# Designing a minibinder against TFIID subunit 1-like

The target was transcription initiation factor TFIID subunit 1-like, from Euteleostomi.

Target sequence: MVTLSSVLESIINDMRDLPNTYPFHTPVNGKVVKDYYKIITRPMDLQTLRENVRKRMYPSREEFRESVELVYKNSATYNGAKHPLTLVSQAMLNLCDEKLKEVDVYLLLGLHILAKRLKGC

Starting binder: MTKKEELLKEAEKLYEEKIKPKASEKQSYESWLSMMVDLDADDEKVVAQLEKMLKDFKAVIAADEAKQ

Co-folded model of the target and the binder:
């Protein structure tokens, strides 16, 4: 059985596997990037995102999407809107949106397929 | 010059030529590099990270420039 959490973790894996995503894998180290947390008030990264999914902190796909969007918005704020890292984070958000549309379709098709199996198809 | 030193010079050149013009004014090469590479790791791991980072960034930048 496919669960929301398993689908969300799969999306996180897909985003991580895009090129040049390493800076987004874990929380920014404030000892190394000393001004980061002075500028960014709602930090987000793929490790934190995965932990939150495992803790069931996202009751809906929309709440998950809001956290993915933070990764993009924080890069635009800290690095710059046209920065190559911001382009990478935009690609992650676009992939997330594509995959979340597939989840809606998958859930609807899953219910339909189950109904057909009960009828003997 | 060591492999690590060669790659760090290449990374700095990439930053100055392709990243810095697109970056916020507050970003420095050092802050960018620290986000990209675990500089406390073994030299072998740092070299591997630098090689991957340089390849991937050049590809992202090239793809973006092709849209122009």
């Amino acid at each position: 059985m496919v669960t929301l959490s398993s689908v969300l973790e799969s999306i996180i894996n897909d985003m991580r596997d895009l090129p040049n995503t390493y800076p987004f894998h874990t929380p920014v180290n404030g000892k190394v990037v000393k001004d980061y947390y002075k500028i960014i008030t709602r930090p987000m990264d793929l490790q934190t995102l995965r932990e939150n999914v495992r803790k069931r902190m996202y009751p809906s796909r929309e709440e998950f999407r809001e956290s993915v969007e933070l990764v993009y918005k924080n890069s635009a704020t800290y690095n710059g809107a046209k920065h190559p890292l911001t382009l990478v984070s935009q690609a992650m958000l676009n992939l997330c949106d594509e995959k979340l549309k597939e989840v809606d379709v998958y859930l609807l098709l899953g219910l339909h397929i189950l109904a057909k199996r009960l009828k003997g198809c | 010059m060591t492999k690590k030193e060669e790659l760090l010079k290449e990374a700095e050149k990439l930053y100055e030529e392709k990243i810095k013009p697109k970056a916020s004014e507050k970003q420095s090469y050092e802050s960018w590099l620290s986000m990209m590479v675990d500089l406390d790791a073994d030299d072998e791991k740092v070299v591997a990270q630098l090689e991957k980072m340089l390849k991937d960034f050049k590809a992202v930048i090239a793809a973006d420039e092709a849209k122009q």

All structures and effects on binding described here were computed, and none has been tested experimentally.

## The binder's loop and flanking helices

The first mutant changed the binder's serine 24 to isoleucine, valine 37 to leucine and aspartate 56 to leucine. Our model suggested that these replacements hindered recognition of the target, so the starting design remained the incumbent, the best so far. Ser24 had hydrogen-bonded to the backbone of target Tyr78 and Asn79, Asp56 had rested against target Asn20, and Val37 had no steady partner. The mutant had no reliable pose. Losing the serine hydroxyl may have mattered, but no replacement was tested alone.

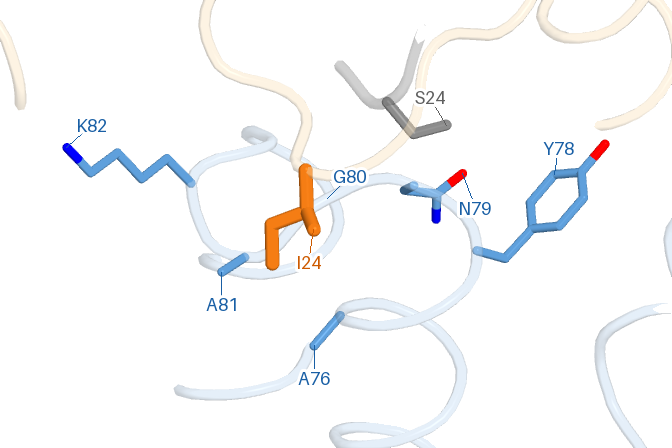
Serine 24 to isoleucine near target Tyr78 and Asn79, overlaid on the incumbent's pose, with the old side chain gray, the new orange and target residues blue. Throughout, dashed lines are the polar contacts of just the one model drawn; the discussion ignores those that don't recur across predictions.

Next came isoleucine 19 to valine, serine 24 to lysine and methionine 35 to tyrosine. As I read the prediction, this was a loss for binding. Ile19 had packed against target His83 and Pro84, and Met35 against target Val33 and Tyr78. The serine hydroxyl was again removed, but the mutant could not be placed confidently and the cause stayed open.

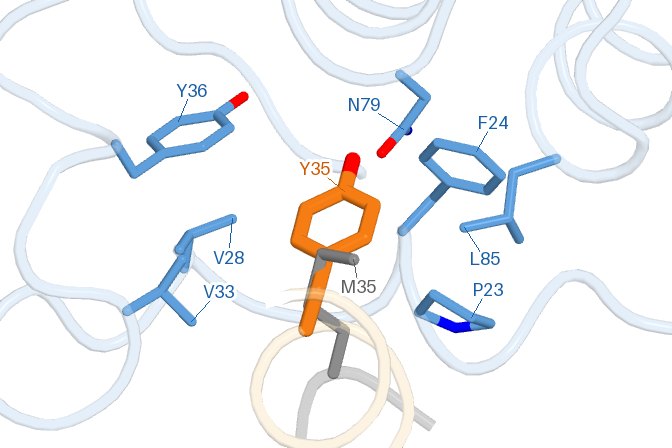
Methionine 35 to tyrosine near target Val33, Asn79 and Leu85.

With isoleucine 61 to arginine, the binder was predicted to rank below the incumbent. Ile61, in the third helix, had covered target Pro84. No dependable pose emerged, perhaps because a long, charged side chain suited that nonpolar ring poorly.

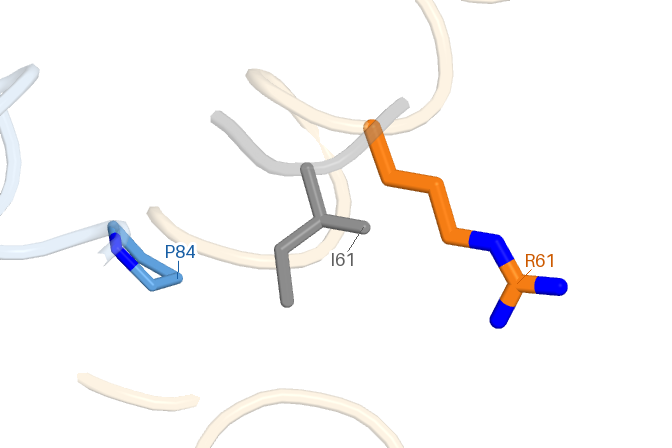
Isoleucine 61 to arginine beside target Pro84.

Relative to the incumbent, methionine 36 to arginine was expected to bind worse. From the second helix, Met36 had reached target Pro23 and Leu85. The mutant's placement was uncertain; burying a charge against these hydrophobic residues was plausibly costly.

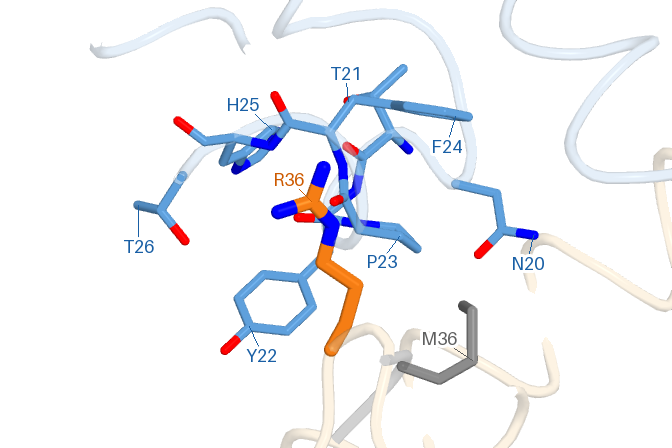
Methionine 36 to arginine near target Tyr22 and Pro23, overlaid on the incumbent's pose.

For glutamine 27 to tyrosine, the computed call was: worse. This loop residue had hydrogen-bonded to target Asn79 and His83. Tyrosine gave no trustworthy pose, and its rigid ring probably could not reproduce the amide's geometry.

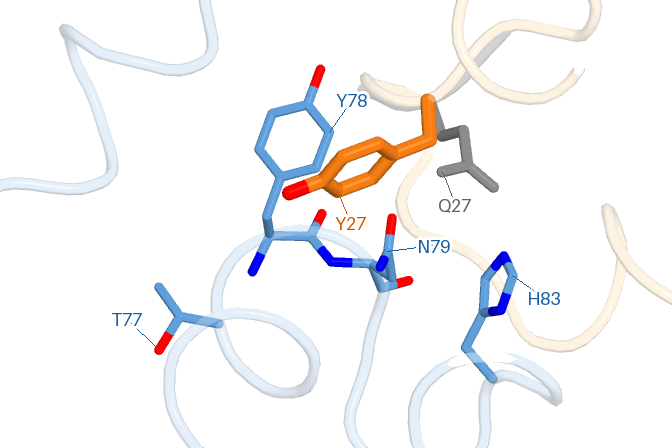
Glutamine 27 to tyrosine near target Asn79 and His83, overlaid on the incumbent's pose.

Our model suggested that combining alanine 23 to methionine, serine 34 to isoleucine and isoleucine 61 to glycine hindered recognition. Ala23 had only grazed target Asn79 and His83, and Ser34 target Val32. Both grew larger, while glycine removed the side chain covering target Pro84. Without a credible pose, these effects could not be separated.

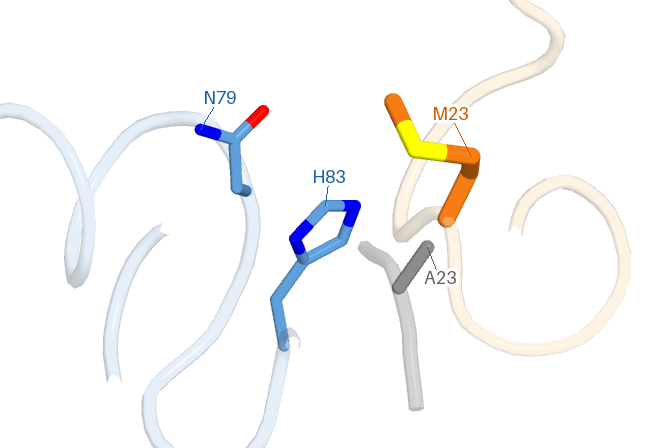
Alanine 23 to methionine beside target Asn79 and His83.

## Around target Tyr78 and Asn79

The next mutant carried glutamine 27 to asparagine, serine 34 to glycine and methionine 35 to glutamine. To my eye, the prediction showed a gain for binding, and this became the incumbent. Asn27 kept the hydrogen bonds to target Asn79 and His83 and also packed against the former. Gly34 brushed target Val32 and Val33. Gln35 exchanged methionine's packing for a hydrogen bond to target Asn79. Elsewhere, binder Ser31 settled against target Tyr78, and binder Gln49 hydrogen-bonded to target Tyr22. The credit belonged to the combination.

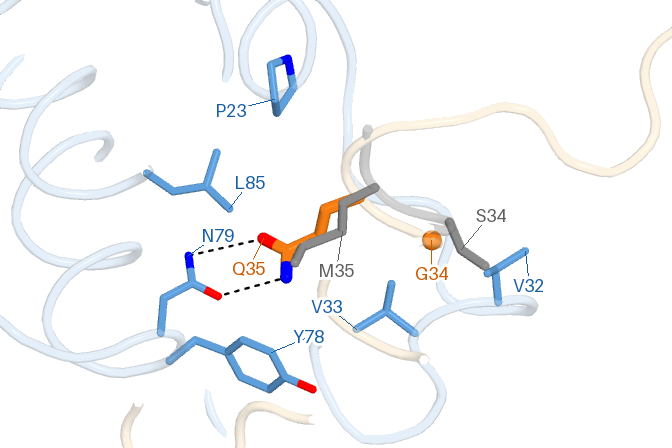
Methionine 35 to glutamine and serine 34 to glycine near target Val32, Val33, Tyr78 and Asn79.

With glutamine 35 to methionine, a reversion, the binder was predicted to rank alongside the incumbent, which kept its glutamine. The hydrogen bond gave way to packing on target Val33, Tyr78 and Asn79. Either chemistry apparently served, suggesting that the earlier gain owed more to position 27, position 34 or both.

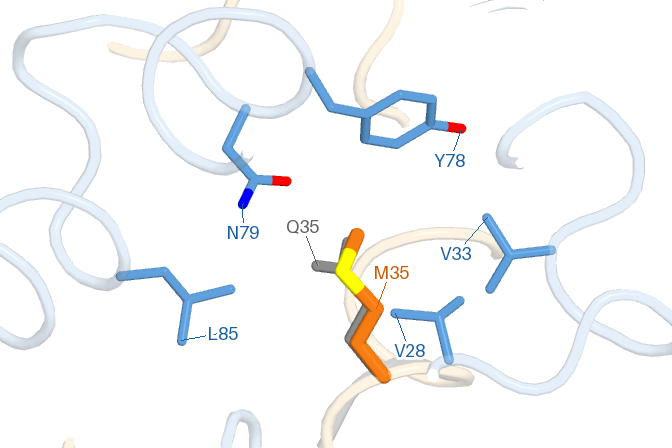
Glutamine 35 to methionine among target Val33, Tyr78 and Asn79.

Compared with the incumbent, alanine 23 to glutamate was expected to bind far worse. Alanine's contact with target Asn79 and His83 had been faint, yet the mutant had no convincing pose. A lightly touching residue can still occupy a space too tight for anything larger.

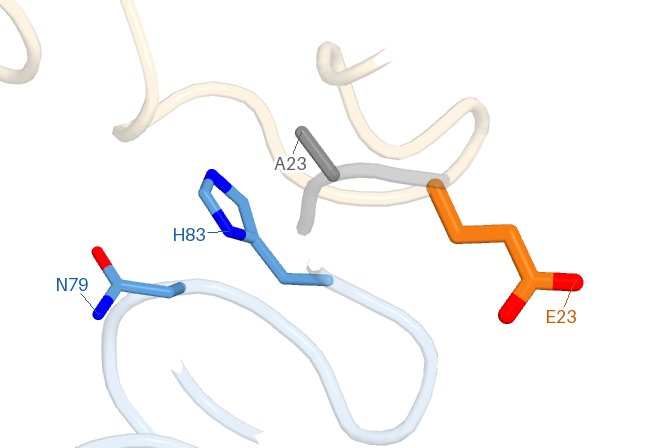
Alanine 23 to glutamate beside target Asn79 and His83, overlaid on the incumbent's pose.

For alanine 23 to valine, the computed call was: far worse. Again no reliable placement was found. Because valine is uncharged, limited room beside target Asn79 and His83 explained both results more simply than charge did.

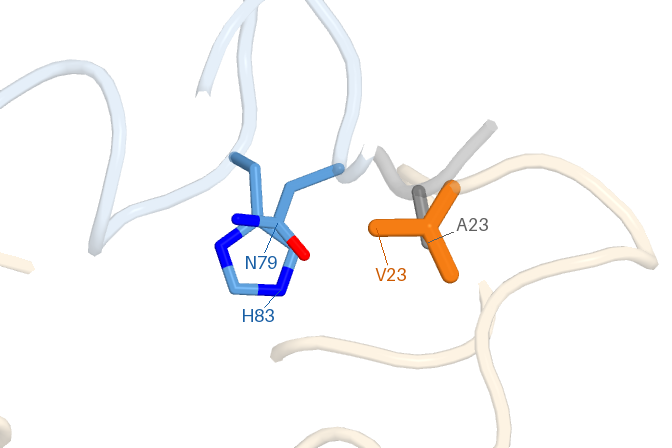
Alanine 23 to valine next to target Asn79 and His83.

## The second helix and its neighbors

Our model suggested that serine 31 to aspartate hindered recognition. Serine had packed on target Tyr78; aspartate hydrogen-bonded to it and touched target Val33. The new bond did not help overall, possibly because stripping water from a carboxylate beside a nonpolar residue cost more than it returned.

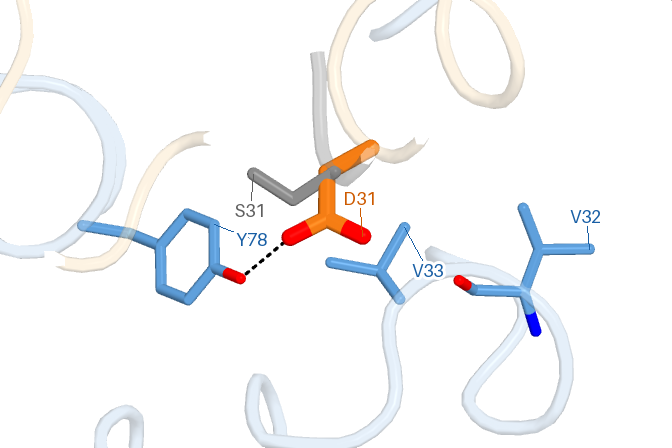
Serine 31 to aspartate near target Val33 and Tyr78.

The way I saw it, methionine 36 to tyrosine was a predicted non-event for binding, and methionine stayed. The ring kept contact with target Pro23 and traded target Leu85 for Tyr22. Taken with the arginine result, this implied room for different uncharged, largely hydrophobic side chains.

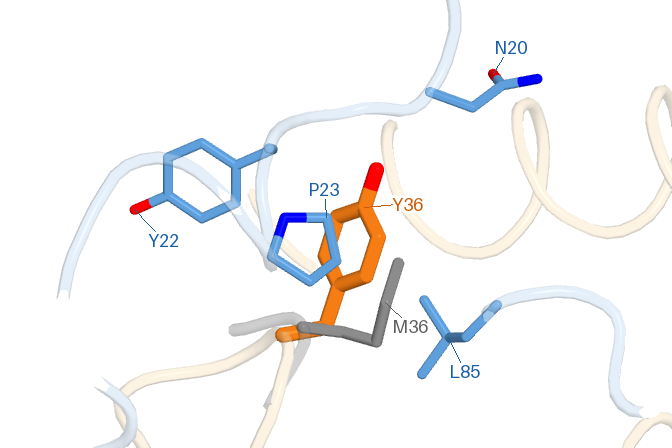
Methionine 36 to tyrosine near target Tyr22, Pro23 and Leu85.

With isoleucine 19 to threonine, serine 31 to leucine and phenylalanine 57 to methionine, the binder was predicted to rank far below the incumbent. Ile19 had lain against target His83 and Pro84, Ser31 against target Tyr78, and Phe57 against target Pro84 and Leu85. The pose became uncertain, and no single replacement could be blamed.

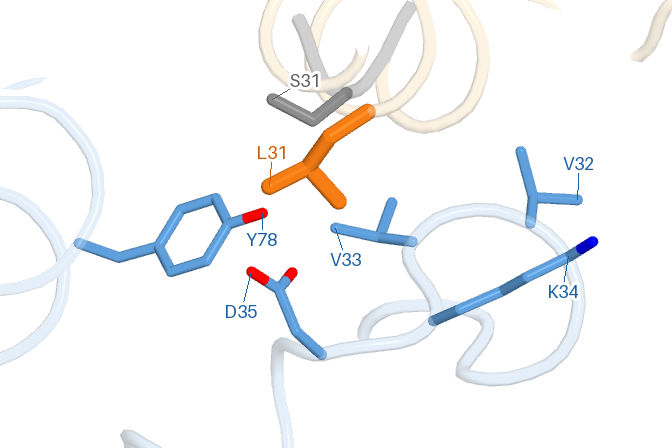
Serine 31 to leucine near target Val33 and Tyr78, overlaid on the incumbent's pose.

Relative to the incumbent, lysine 22 to glutamine was expected to bind worse. Lys22, in the first helix, had packed against target Lys82, presumably through their hydrocarbon stems. Glutamine, which has a shorter stem, yielded no dependable pose. Removing a like-charge pairing was evidently no guarantee of improvement.

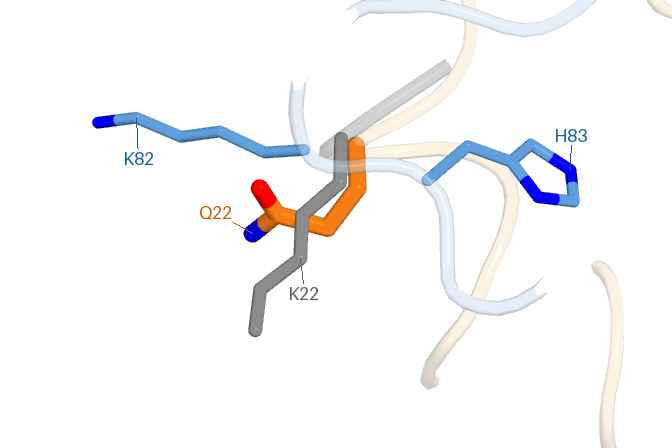
Lysine 22 to glutamine near target Lys82 and His83.

For serine 31 to isoleucine, the computed call was: no real difference, so serine was retained. Packing moved from target Tyr78 to Val33. Binder Gln49 lost its hydrogen bond to target Tyr22, and binder Val60 its contact with target Asn20. Since this larger residue was tolerated, aspartate's penalty more likely reflected charge than size.

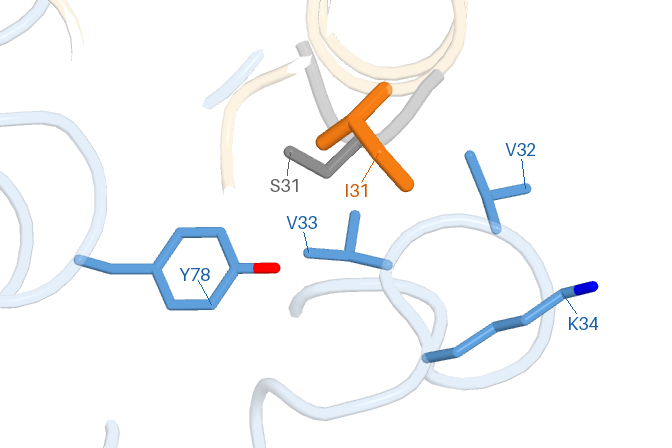
Serine 31 to isoleucine near target Val33 and Tyr78.

## The third helix and the loop

Our model suggested that phenylalanine 57 to threonine greatly enhanced recognition, making this mutant the incumbent. Phenylalanine had packed on target Pro84 and Leu85, whereas threonine only skimmed target Asn20 and Pro84. Meanwhile, binder Trp32 gained contact with target His83, and binder Gln35 with target Leu85. Removing the bulky ring may have let the second helix seat more closely, so that one residue's lost contacts benefited its neighbors.

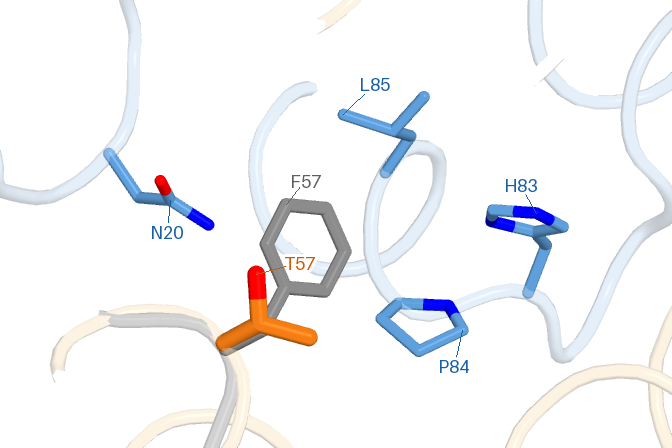
Phenylalanine 57 to threonine near target Asn20, Pro84 and Leu85.

As I read the prediction, lysine 26 to histidine was a gain for binding, and it was carried forward. Like lysine, this loop histidine packed on target Ile39 and Tyr78, but it added a backbone hydrogen bond to the tyrosine. Binder Trp32 lost its contact with target His83. The compact ring perhaps positioned the loop better for the new bond.

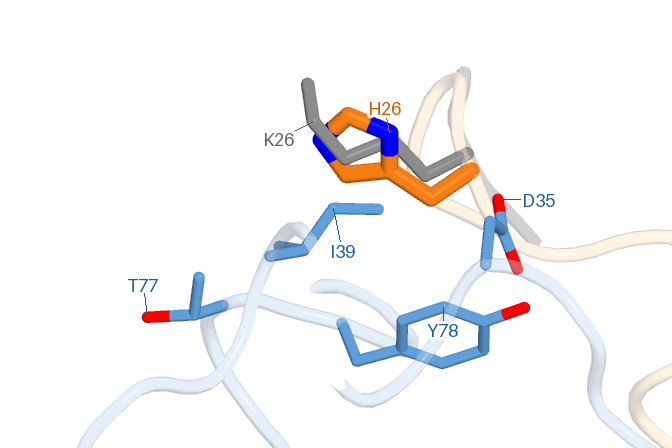
Lysine 26 to histidine near target Ile39 and Tyr78.

With alanine 23 to serine, glutamine 49 to tryptophan and aspartate 64 to threonine, the binder was predicted to rank far below the incumbent. The local contacts hardly changed: Ser23 grazed target Asn79 and His83, Trp49 grazed target Tyr22, and Thr64 still packed on target Leu87. Binder Gln35 gained packing on target Tyr78, but binder His26 lost its backbone hydrogen bond to that residue, and binder Asn27 its bond to target His83. A disturbed loop would fit the earlier sensitivity of position 23, though serine was not tested alone.

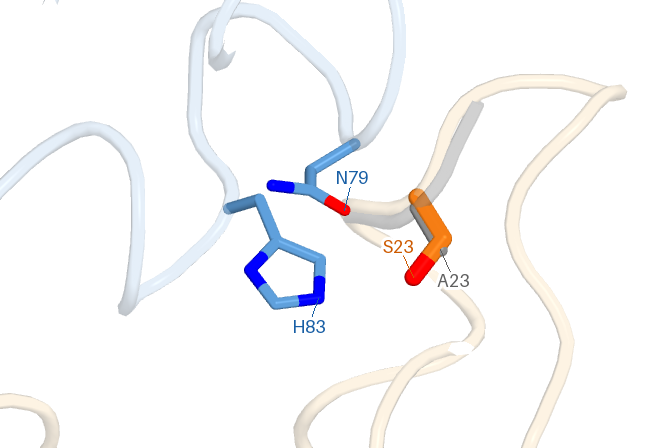
Alanine 23 to serine beside target Asn79 and His83.

## What the target asked of a binder

The best design was the His26 mutant, which also carried Asn27, Gly34, Gln35 and Thr57. It had a confidently modeled interface and was predicted to bind far better than the start.

Final binder: MTKKEELLKEAEKLYEEKIKPKASEHNSYESWLGQMVDLDADDEKVVAQLEKMLKDTKAVIAADEAKQ

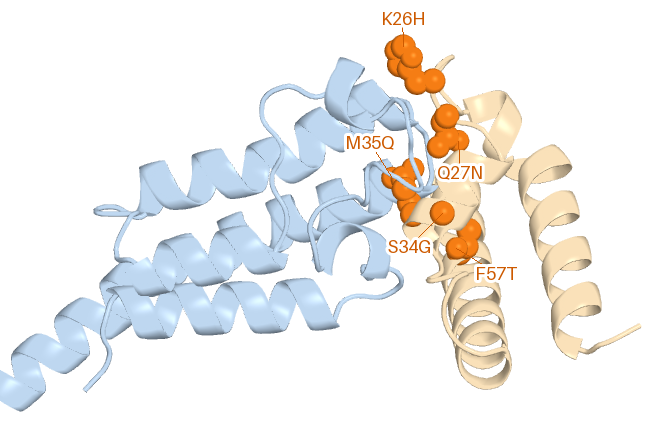
The final complex, with the target pale blue, the binder pale orange and side chains differing from the start as orange spheres.

The predictions favored a closely fitted binder loop hydrogen-bonded to target Tyr78, Asn79 and His83, with Ser24, His26 and Asn27 supplying the bonds and a small alanine at position 23. Around it, they favored keeping binder Ile19 and Ile61 over target Pro84, binder Lys22 against target Lys82, and binder methionine or tyrosine at position 36 against target Pro23. Binder position 35 accepted glutamine or methionine, and position 31 serine or isoleucine.

At binder position 57, the predictions preferred a small polar residue to phenylalanine. In the final model, Thr57 hydrogen-bonded to target Asn20, while binder Trp32, Gln35 and Met36 packed on target Leu85, and binder Val60 and Asp64 on target Leu87. The changes they disfavored were added bulk at binder position 23, tyrosine at 27, aspartate at 31, and arginine at the hydrophobic contacts of 36 and 61.